Q: The target is an FCP1 homology domain-containing protein from Pseudomonas.

Target sequence: MIHASVKPFEHYQLIVGGDFMAVRPGLIAFLDRLAPHYDFMLWSVSGEEYVNAMLNVIWPKEHELKAIYTGKHARPHVENGYGIPTYKELYKVSRRLPYSRSQILALDDRPLAHKFNYGNLVQIQPFLGDPDDREFEKVGNLLENLAGVPDVRTVEKRWFKMMPDMYADKRAQGAGEPSPGS

Starting binder: GNLRLVVFSFDNDSGLSGAAKAYLDAADRLYEEAPASAHALLSRESTALEEALEREDDDDDDDDPIINWRRRRR

Co-folded model of the target and the binder:
Amino acid sequence: MIHASVKPFEHYQLIVGGDFMAVRPGLIAFLDRLAPHYDFMLWSVSGEEYVNAMLNVIWPKEHELKAIYTGKHARPHVENGYGIPTYKELYKVSRRLPYSRSQILALDDRPLAHKFNYGNLVQIQPFLGDPDDREFEKVGNLLENLAGVPDVRTVEKRWFKMMPDMYADKRAQGAGEPSPGS
Amino acid sequence: GNLRLVVFSFDNDSGLSGAAKAYLDAADRLYEEAPASAHALLSRESTALEEALEREDDDDDDDDPIINWRRRRR
Repeated sequence: MIHASVKPFEHYQLIVGGDFMAVRPGLIAFLDRLAPHYDFMLWSVSGEEYVNAMLNVIWPKEHELKAIYTGKHARPHVENGYGIPTYKELYKVSRRLPYSRSQILALDDRPLAHKFNYGNLVQIQPFLGDPDDREFEKVGNLLENLAGVPDVRTVEKRWFKMMPDMYADKRAQGAGEPSPGS
Repeated sequence: GNLRLVVFSFDNDSGLSGAAKAYLDAADRLYEEAPASAHALLSRESTALEEALEREDDDDDDDDPIINWRRRRR
């Protein structure tokens, strides 16, 4: 949803928390489009103060975040005796909030963060500041088609941008199926 | 309230070692390259592992997330 850098980059829009920042195009339209079907939350492995500062600049006032989870909630990946907040375990969401994991979709450009819930992942392209990025439009198409699926973990989602018609109303009836492997 | 939830992610790679980045990139590539026939298996196995972790988590000491956040009025 954003790109942030300690160095200025082409098309940056903001400076927040000491970072140069751009917001992915179409965020507000995406939220407006999907709010009839989904509630929203954020999980970021960044520190709470940084996340709060960013959200107070970029997040629209019209939409609630049901929760903000941070790095302290993520399971660490341990390397050389150091834990790096990495894994976003969705049971930590469903135990606190009234959502079944069968109805949670995680938008992330890092699939490994969802090692314990790959079936919930909608992998998005990394946003690097391109003002012509249209990823939210493509993801919005998928998420509208997934509204009504009994268990989103049964649906292959990695190829939705290549074959959008494969995810139309037919998949909204709940039978999970891999994308065609051709 | 809706019955469905979208989890947005924003993660900054600042502070990751070169080795940690290489590990994350390699794992992401394995996910991306898995054949479509493996998706159901990957989903079931990750769900089963998550359920096992949930059963082992008997710590009542909850980390306190921010709940029901709205952007401040200026």

A: All structures and outcomes here are computed predictions, not measurements.

Q: What about isoleucine in place of binder Leu49, which touches target Phe116, and arginine in place of Glu54, which touches target Tyr91 and salt-bridges Arg101?

A: Predicted binding is unchanged, and only improvements carry forward. Ile49 still meets Phe116. Arg54 faces a like charge in Arg101, but binder Glu51 picks up the bridge, perhaps compensating.

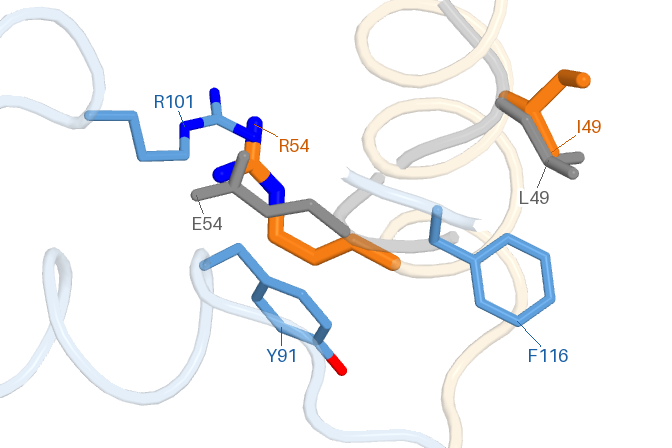
Ile49 and Arg54 with target Tyr91, Arg101 and Phe116; old side chains are gray, new ones orange and target residues blue. Each close-up shows one of several predicted models, with close polar atoms joined by dashes; some don't hold up in repeat predictions, and the text doesn't count them.

Q: And isoleucine in place of Leu5, lying against target Phe40, Met41 and Ile104, with glutamine in place of Ala19, which grazes target Glu79?

A: Both are predicted to be tolerated, without gain. Ile5 preserves the strand's contacts and adds target Lys66, while Gln19 remains peripheral.

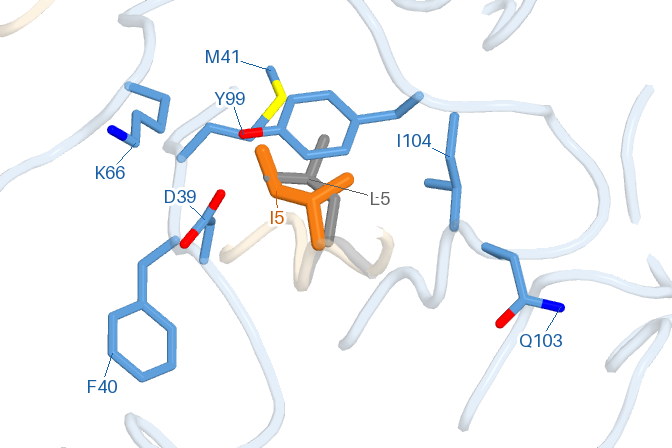
Ile5 with target Phe40, Met41 and Lys66.

Q: What about glutamate in place of that same Leu5, and glutamate in place of Arg70, which touches target Glu64?

A: Predicted binding holds level. Glu70 makes no lasting contact. Glu5 has fewer neighbours but keeps its backbone hydrogen bonds to target Gln103 and Leu105, which may matter more.

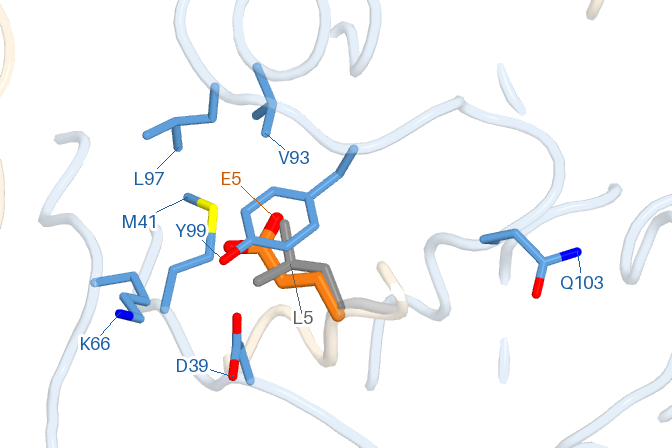
Glu5 with target Met41, Tyr99 and Gln103.

Q: Isoleucine in place of Val6, against target Tyr38, Phe40 and Leu107, plus alanine in place of Leu49, beside target Phe116?

A: The variant is about as likely to bind, by the model. Ile6 adds target Leu34 and Ala49 still reaches Phe116, so the hydrophobic packing seems preserved.

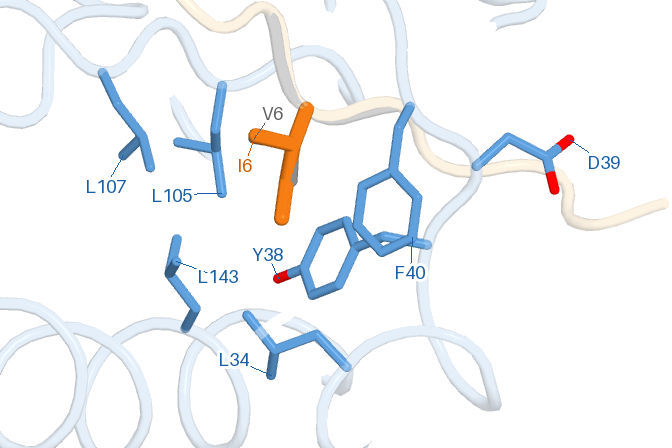
Ile6 with target Leu34, Tyr38 and Leu107.

Q: Binder Ser9 hydrogen-bonds to target Lys88 and Asp108, and binder Asp62 salt-bridges target Arg96. What about asparagine in place of Ser9 and glutamine in place of Asp62?

A: Predicted binding is stronger, making this the best design so far. Asn9 adds packing and a hydrogen bond with target Leu107, while Gln62 holds Arg96 through its backbone. Better anchoring of the strand's end may help, though neither swap is isolated.

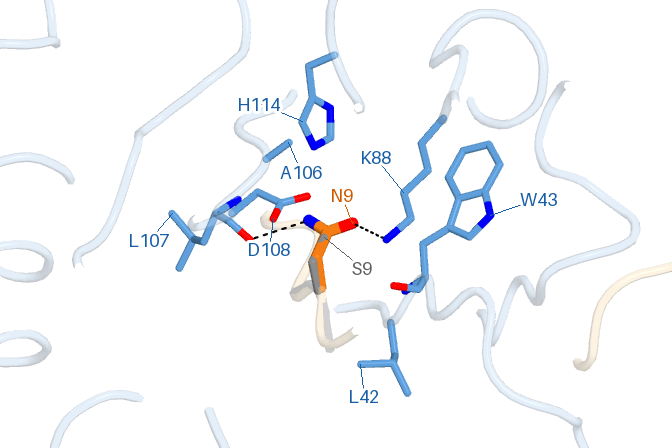
Asn9 with target Lys88, Leu107 and Asp108.

Q: Next come isoleucine in place of Leu5, near target Phe40; serine in place of Val7, against target Met41 and Ala106; and tyrosine in place of His39, bonded to the backbone of target Val155 and Glu156. What happens?

A: Together they are predicted to boost binding, and all carry forward. Ile5 adds target Lys66, Ser7 keeps valine's contacts, and Tyr39 hydrogen-bonds to target Gly119, Val155 and Lys157. Those bonds may contribute, but the credit belongs to the set.

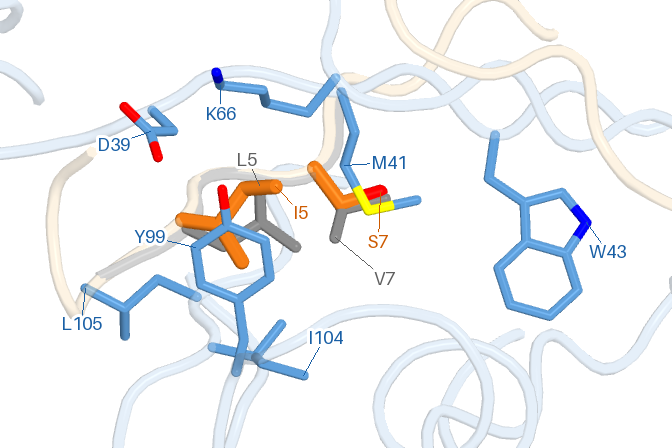
Ile5 and Ser7 with target Met41, Lys66 and Leu105.

Q: And valine in place of Ser7, beside target Met41 and Ala106, with phenylalanine in place of Ile67, which only brushes target Ala67 and Leu97?

A: Predicted binding is similar, so neither is kept. Phe67 settles against target Ala67, Arg96 and Leu97 to no evident benefit. Val7 matches serine's contacts, suggesting either small residue fits.

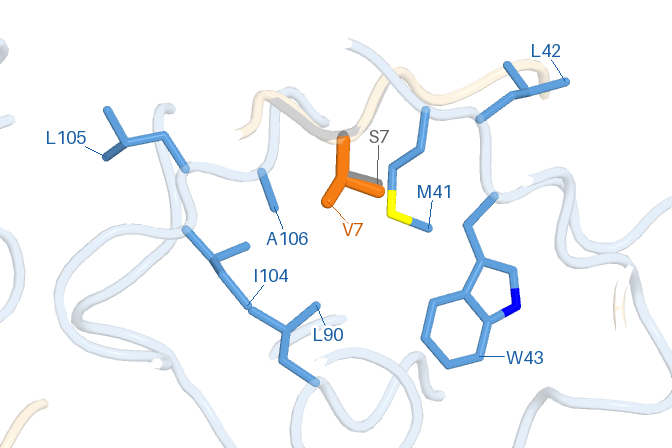
Val7 with target Met41 and Ala106.

Q: What about methionine in place of Asn9, now hydrogen-bonded to target Leu107, Asp108 and Asp109, and leucine in place of the loosely contacting Ile67?

A: The pair is predicted to diminish binding. Leu67 rests on target Ala67 and Leu97. Met9 touches Asp108 but loses those hydrogen bonds, plausibly the cost of a nonpolar residue in a polar site.

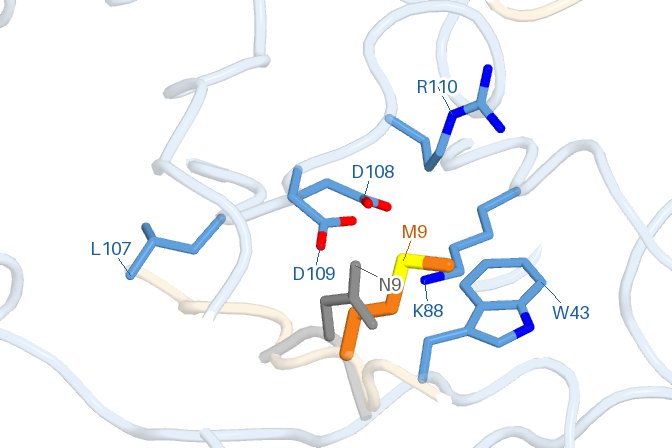
Met9 with target Leu107, Asp108 and Asp109.

Q: Tyrosine in place of Ser7, by target Met41 and Ala106, and tyrosine in place of Glu50, which salt-bridges target Arg101 and bonds to the backbone of Leu90 and Tyr91?

A: This variant is far less likely to bind, by the model. It cannot be placed reliably, so contacts offer no explanation. Crowding at position 7 and losing the salt bridge are both possibilities.

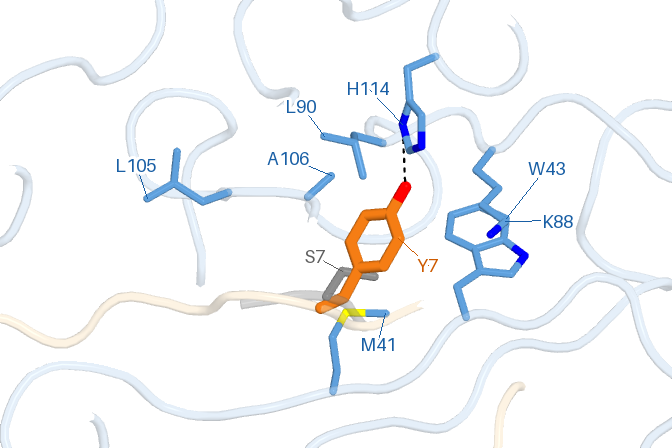
Tyr7 with target Met41, Trp43 and Ala106.

Q: How about glutamine in place of Gly1, which grazes target Asp39, and methionine in place of Phe10, nestled among target Ile2, Tyr50, Val51 and Met54?

A: These swaps are predicted to be advantageous and join the best design so far. Gln1 makes little contact. Met10 loses Tyr50 but gains target Leu55 and a backbone hydrogen bond to Ser44; its flexibility may suit this hydrophobic patch.

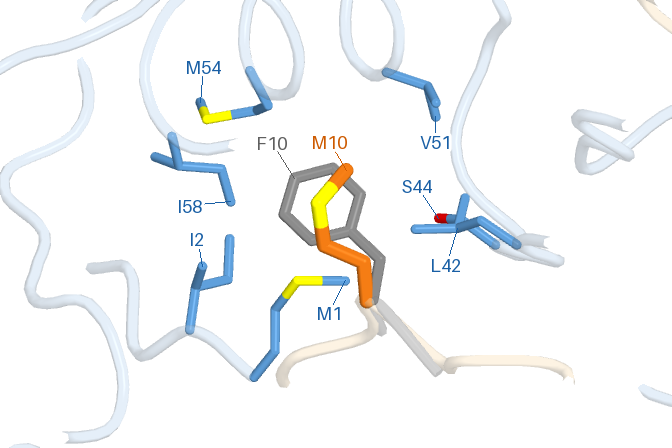
Met10 with target Ile2, Ser44, Val51 and Met54.

Q: And glutamine in place of Val6, against target Tyr38, Leu107 and Leu143, with methionine in place of Arg70, beside target Glu64?

A: Predicted binding is much weaker, with no trustworthy arrangement to inspect. Since position 70 accepts glutamate, the likelier cause is polar Gln6 among hydrophobic neighbours.

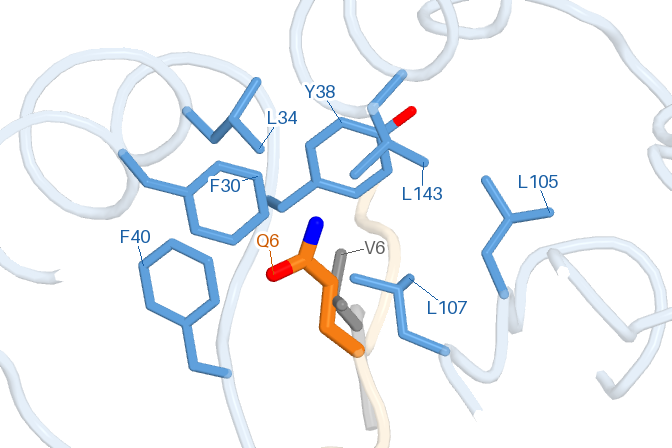
Gln6 with target Tyr38, Leu107 and Leu143.

Q: What about alanine in place of Phe8, surrounded by target Phe30, Leu31, Phe40, Trp59 and Phe136, and aspartate in place of Glu51, which skims target Arg101?

A: Predicted binding is weaker. Asp51 gains a salt bridge to Arg101, but Ala8 loses the aromatic pocket and the backbone bonds to target Met41 and Trp43, which probably outweighs it.

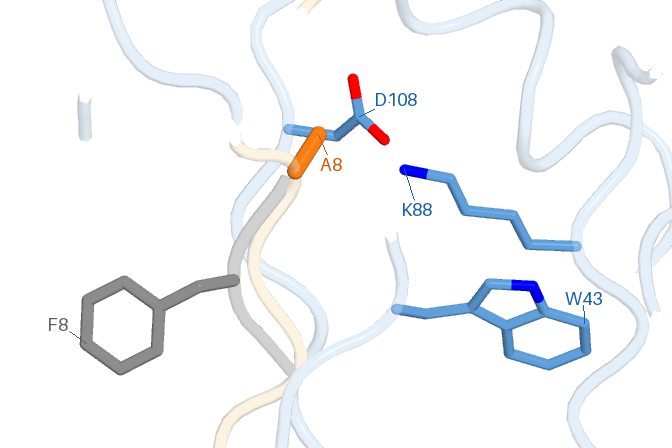
Ala8 with target Trp43, Lys88 and Asp108, the old binder overlaid on the new pose.

Q: Tryptophan in place of Tyr31, against target Pro111, Tyr118 and Gln123, and glutamate in place of Tyr39, which touches target Glu156 and hydrogen-bonds to Lys157?

A: The pair is predicted to be very damaging. Trp31 keeps most contacts but loses Gln123. Glu39 salt-bridges target Arg158 yet sits near the negative Glu156. Repulsion may contribute, though these modest changes hardly explain so large a drop.

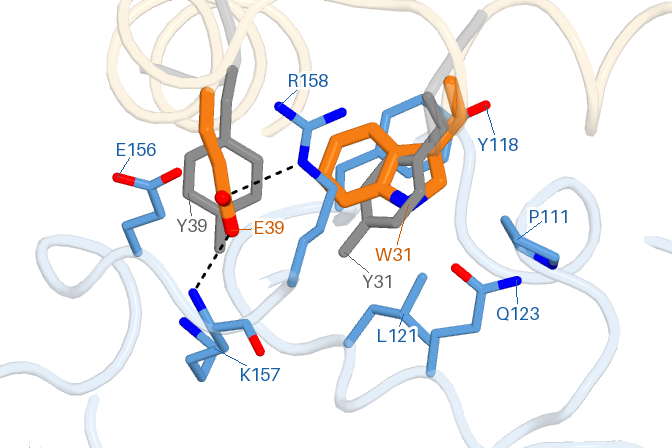
Trp31 and Glu39 with target Tyr118, Glu156 and Arg158.

Q: And valine in place of Ser43, bonded to the backbone of target Arg153, with glutamate in place of Asp64, which salt-bridges target Arg96?

A: The variant is more likely to bind, by the model, and becomes the best design so far. Val43 lies against target Tyr118 and Gly119, while binder Glu64 keeps the bridge and also presses against Arg96. Added packing at either site could be responsible.

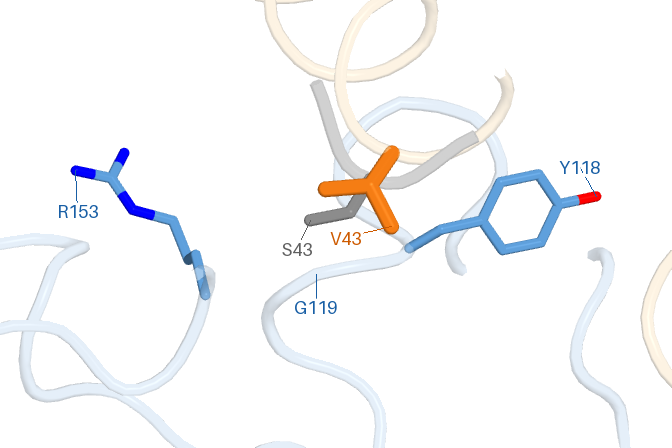
Val43 with target Tyr118, Gly119 and Arg153.

Q: What about tryptophan in place of Ser7, by target Met41 and Ala106, and valine in place of Trp69, which hydrogen-bonds to target Asn52 and contacts Leu55, Trp59 and Leu65?

A: They are predicted to diminish binding sharply. Trp7 reaches more target residues, including Trp43 and Leu90, but Val69 scarcely meets the target. Losing that aromatic anchor, strain from bulk at position 7, or both could explain it.

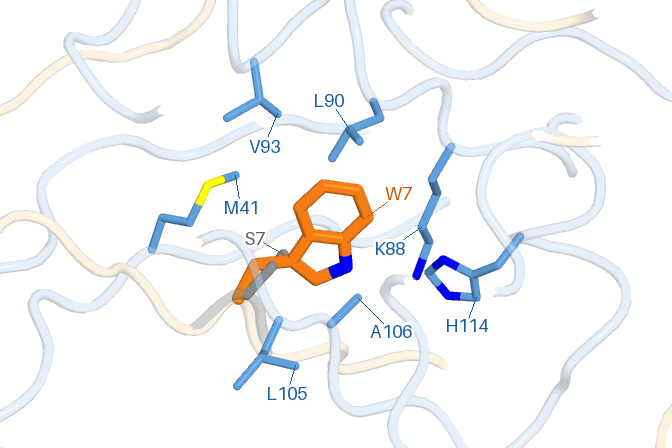
Trp7 with target Met41, Leu90 and His114.

Q: Leucine in place of Asn9, bonded to target Leu107, Asp108 and Asp109, plus threonine in place of Val43, against target Tyr118 and Gly119?

A: Predicted binding is far weaker. Thr43 keeps valine's contacts, whereas Leu9 touches target Asp108 and Ile124 without hydrogen bonds. As with methionine, lost polarity at position 9 seems the likelier cause.

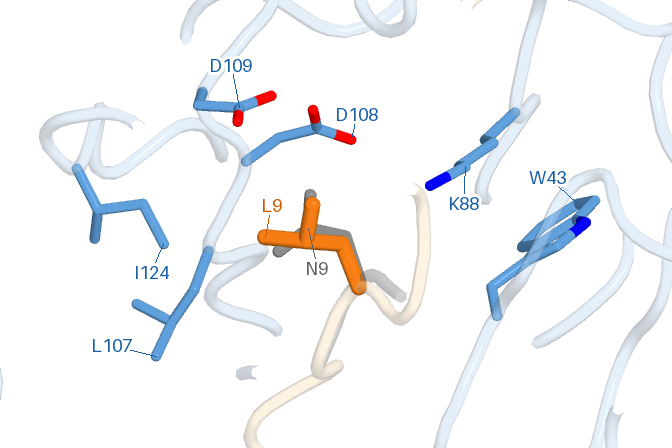
Leu9 with target Asp108, Asp109 and Ile124.

Q: And leucine in place of Ile5, against target Phe40 and Lys66, with glutamate in place of Arg72, whose backbone bonds to target Asn56?

A: Both are predicted to be tolerated, but neither is kept. Leu5 loses only Lys66, and Glu72 retains the backbone bond, which presumably needs no particular side chain.

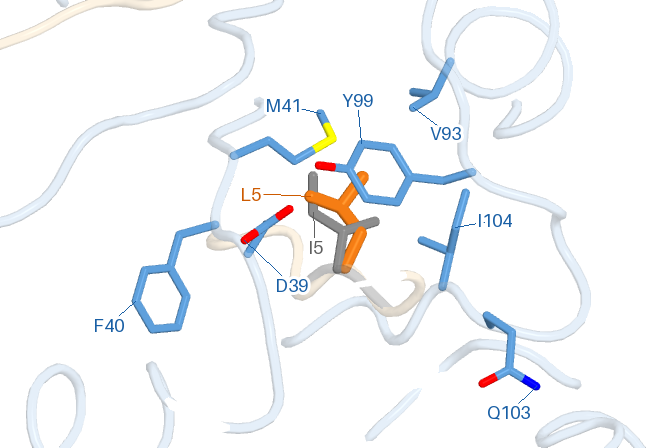
Leu5 with target Phe40, Met41 and Ile104.

Q: What about tyrosine in place of Phe8, in the aromatic pocket; serine in place of Asn9, bonded to target Asp108 and Asp109; and glycine in place of Ala34, whose backbone bonds to target Arg158?

A: The combination is predicted to be severely damaging. Gly34 keeps its bond, but Tyr8 touches only target Met1 and Leu42, and Ser9 merely brushes target Lys88. Since serine fits in the starting binder, the pocket may be rejecting tyrosine's hydroxyl.

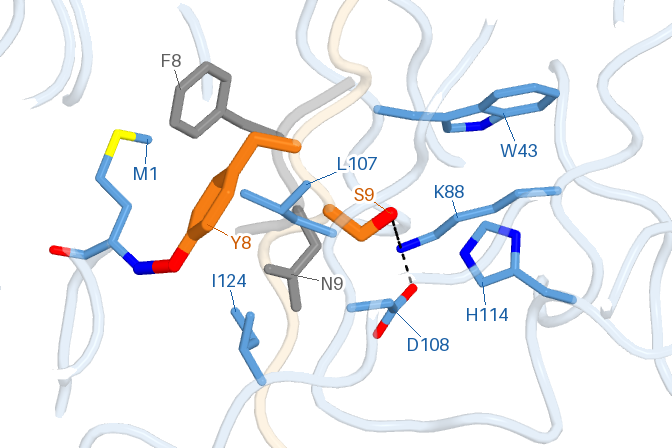
Tyr8 and Ser9 with target Met1, Lys88 and Leu107.

Q: Which design is best overall?

A: The one carrying Gln1, Ile5, Ser7, Asn9, Met10, Tyr39, Val43, Gln62 and Glu64. Its predicted binding is far stronger than the starting binder's, and its interface is confidently modelled.

Final binder: QNLRIVSFNMDNDSGLSGAAKAYLDAADRLYEEAPASAYALLVRESTALEEALEREDDDDDQDEPIINWRRRRR

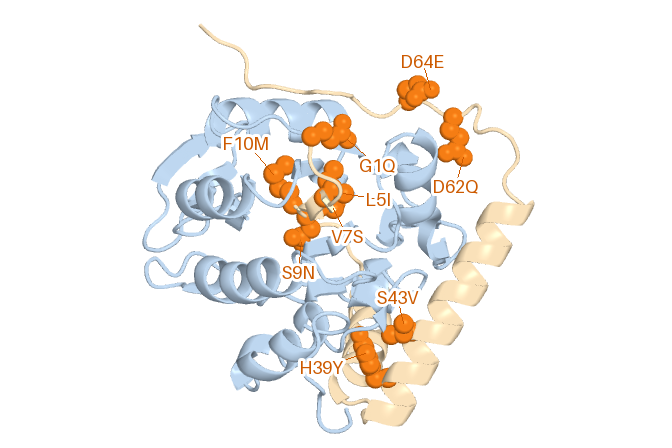
The whole complex, with the target pale blue, the binder pale orange and side chains that differ from the start as orange spheres.

Q: What does this target want from a binder?

A: The predictions favor a strand, binder residues 4 to 8, whose backbone pairs with target Asp39 to Trp43 on one side and Gln103 to Leu107 on the other. They favor valine or isoleucine at binder position 6, a small residue at 7, phenylalanine at 8, a hydrogen-bonding residue such as asparagine at 9, and a hydrophobic one such as methionine at 10.

Beyond the strand, the favored binder sets Tyr31 and Val43 against target Tyr118, Tyr39 beside target Glu156, Glu50 against target Arg101, and Trp69 by target Leu55 and Trp59. Binder positions 5, 49, 70 and 72 appear permissive.

Because the swaps come in groups, individual blame is inferred. Still, the predictions argue against a polar residue at 6, bulky rings at 7, alanine or tyrosine at 8, nonpolar residues at 9, negative charge at 39, and shrinking Trp69.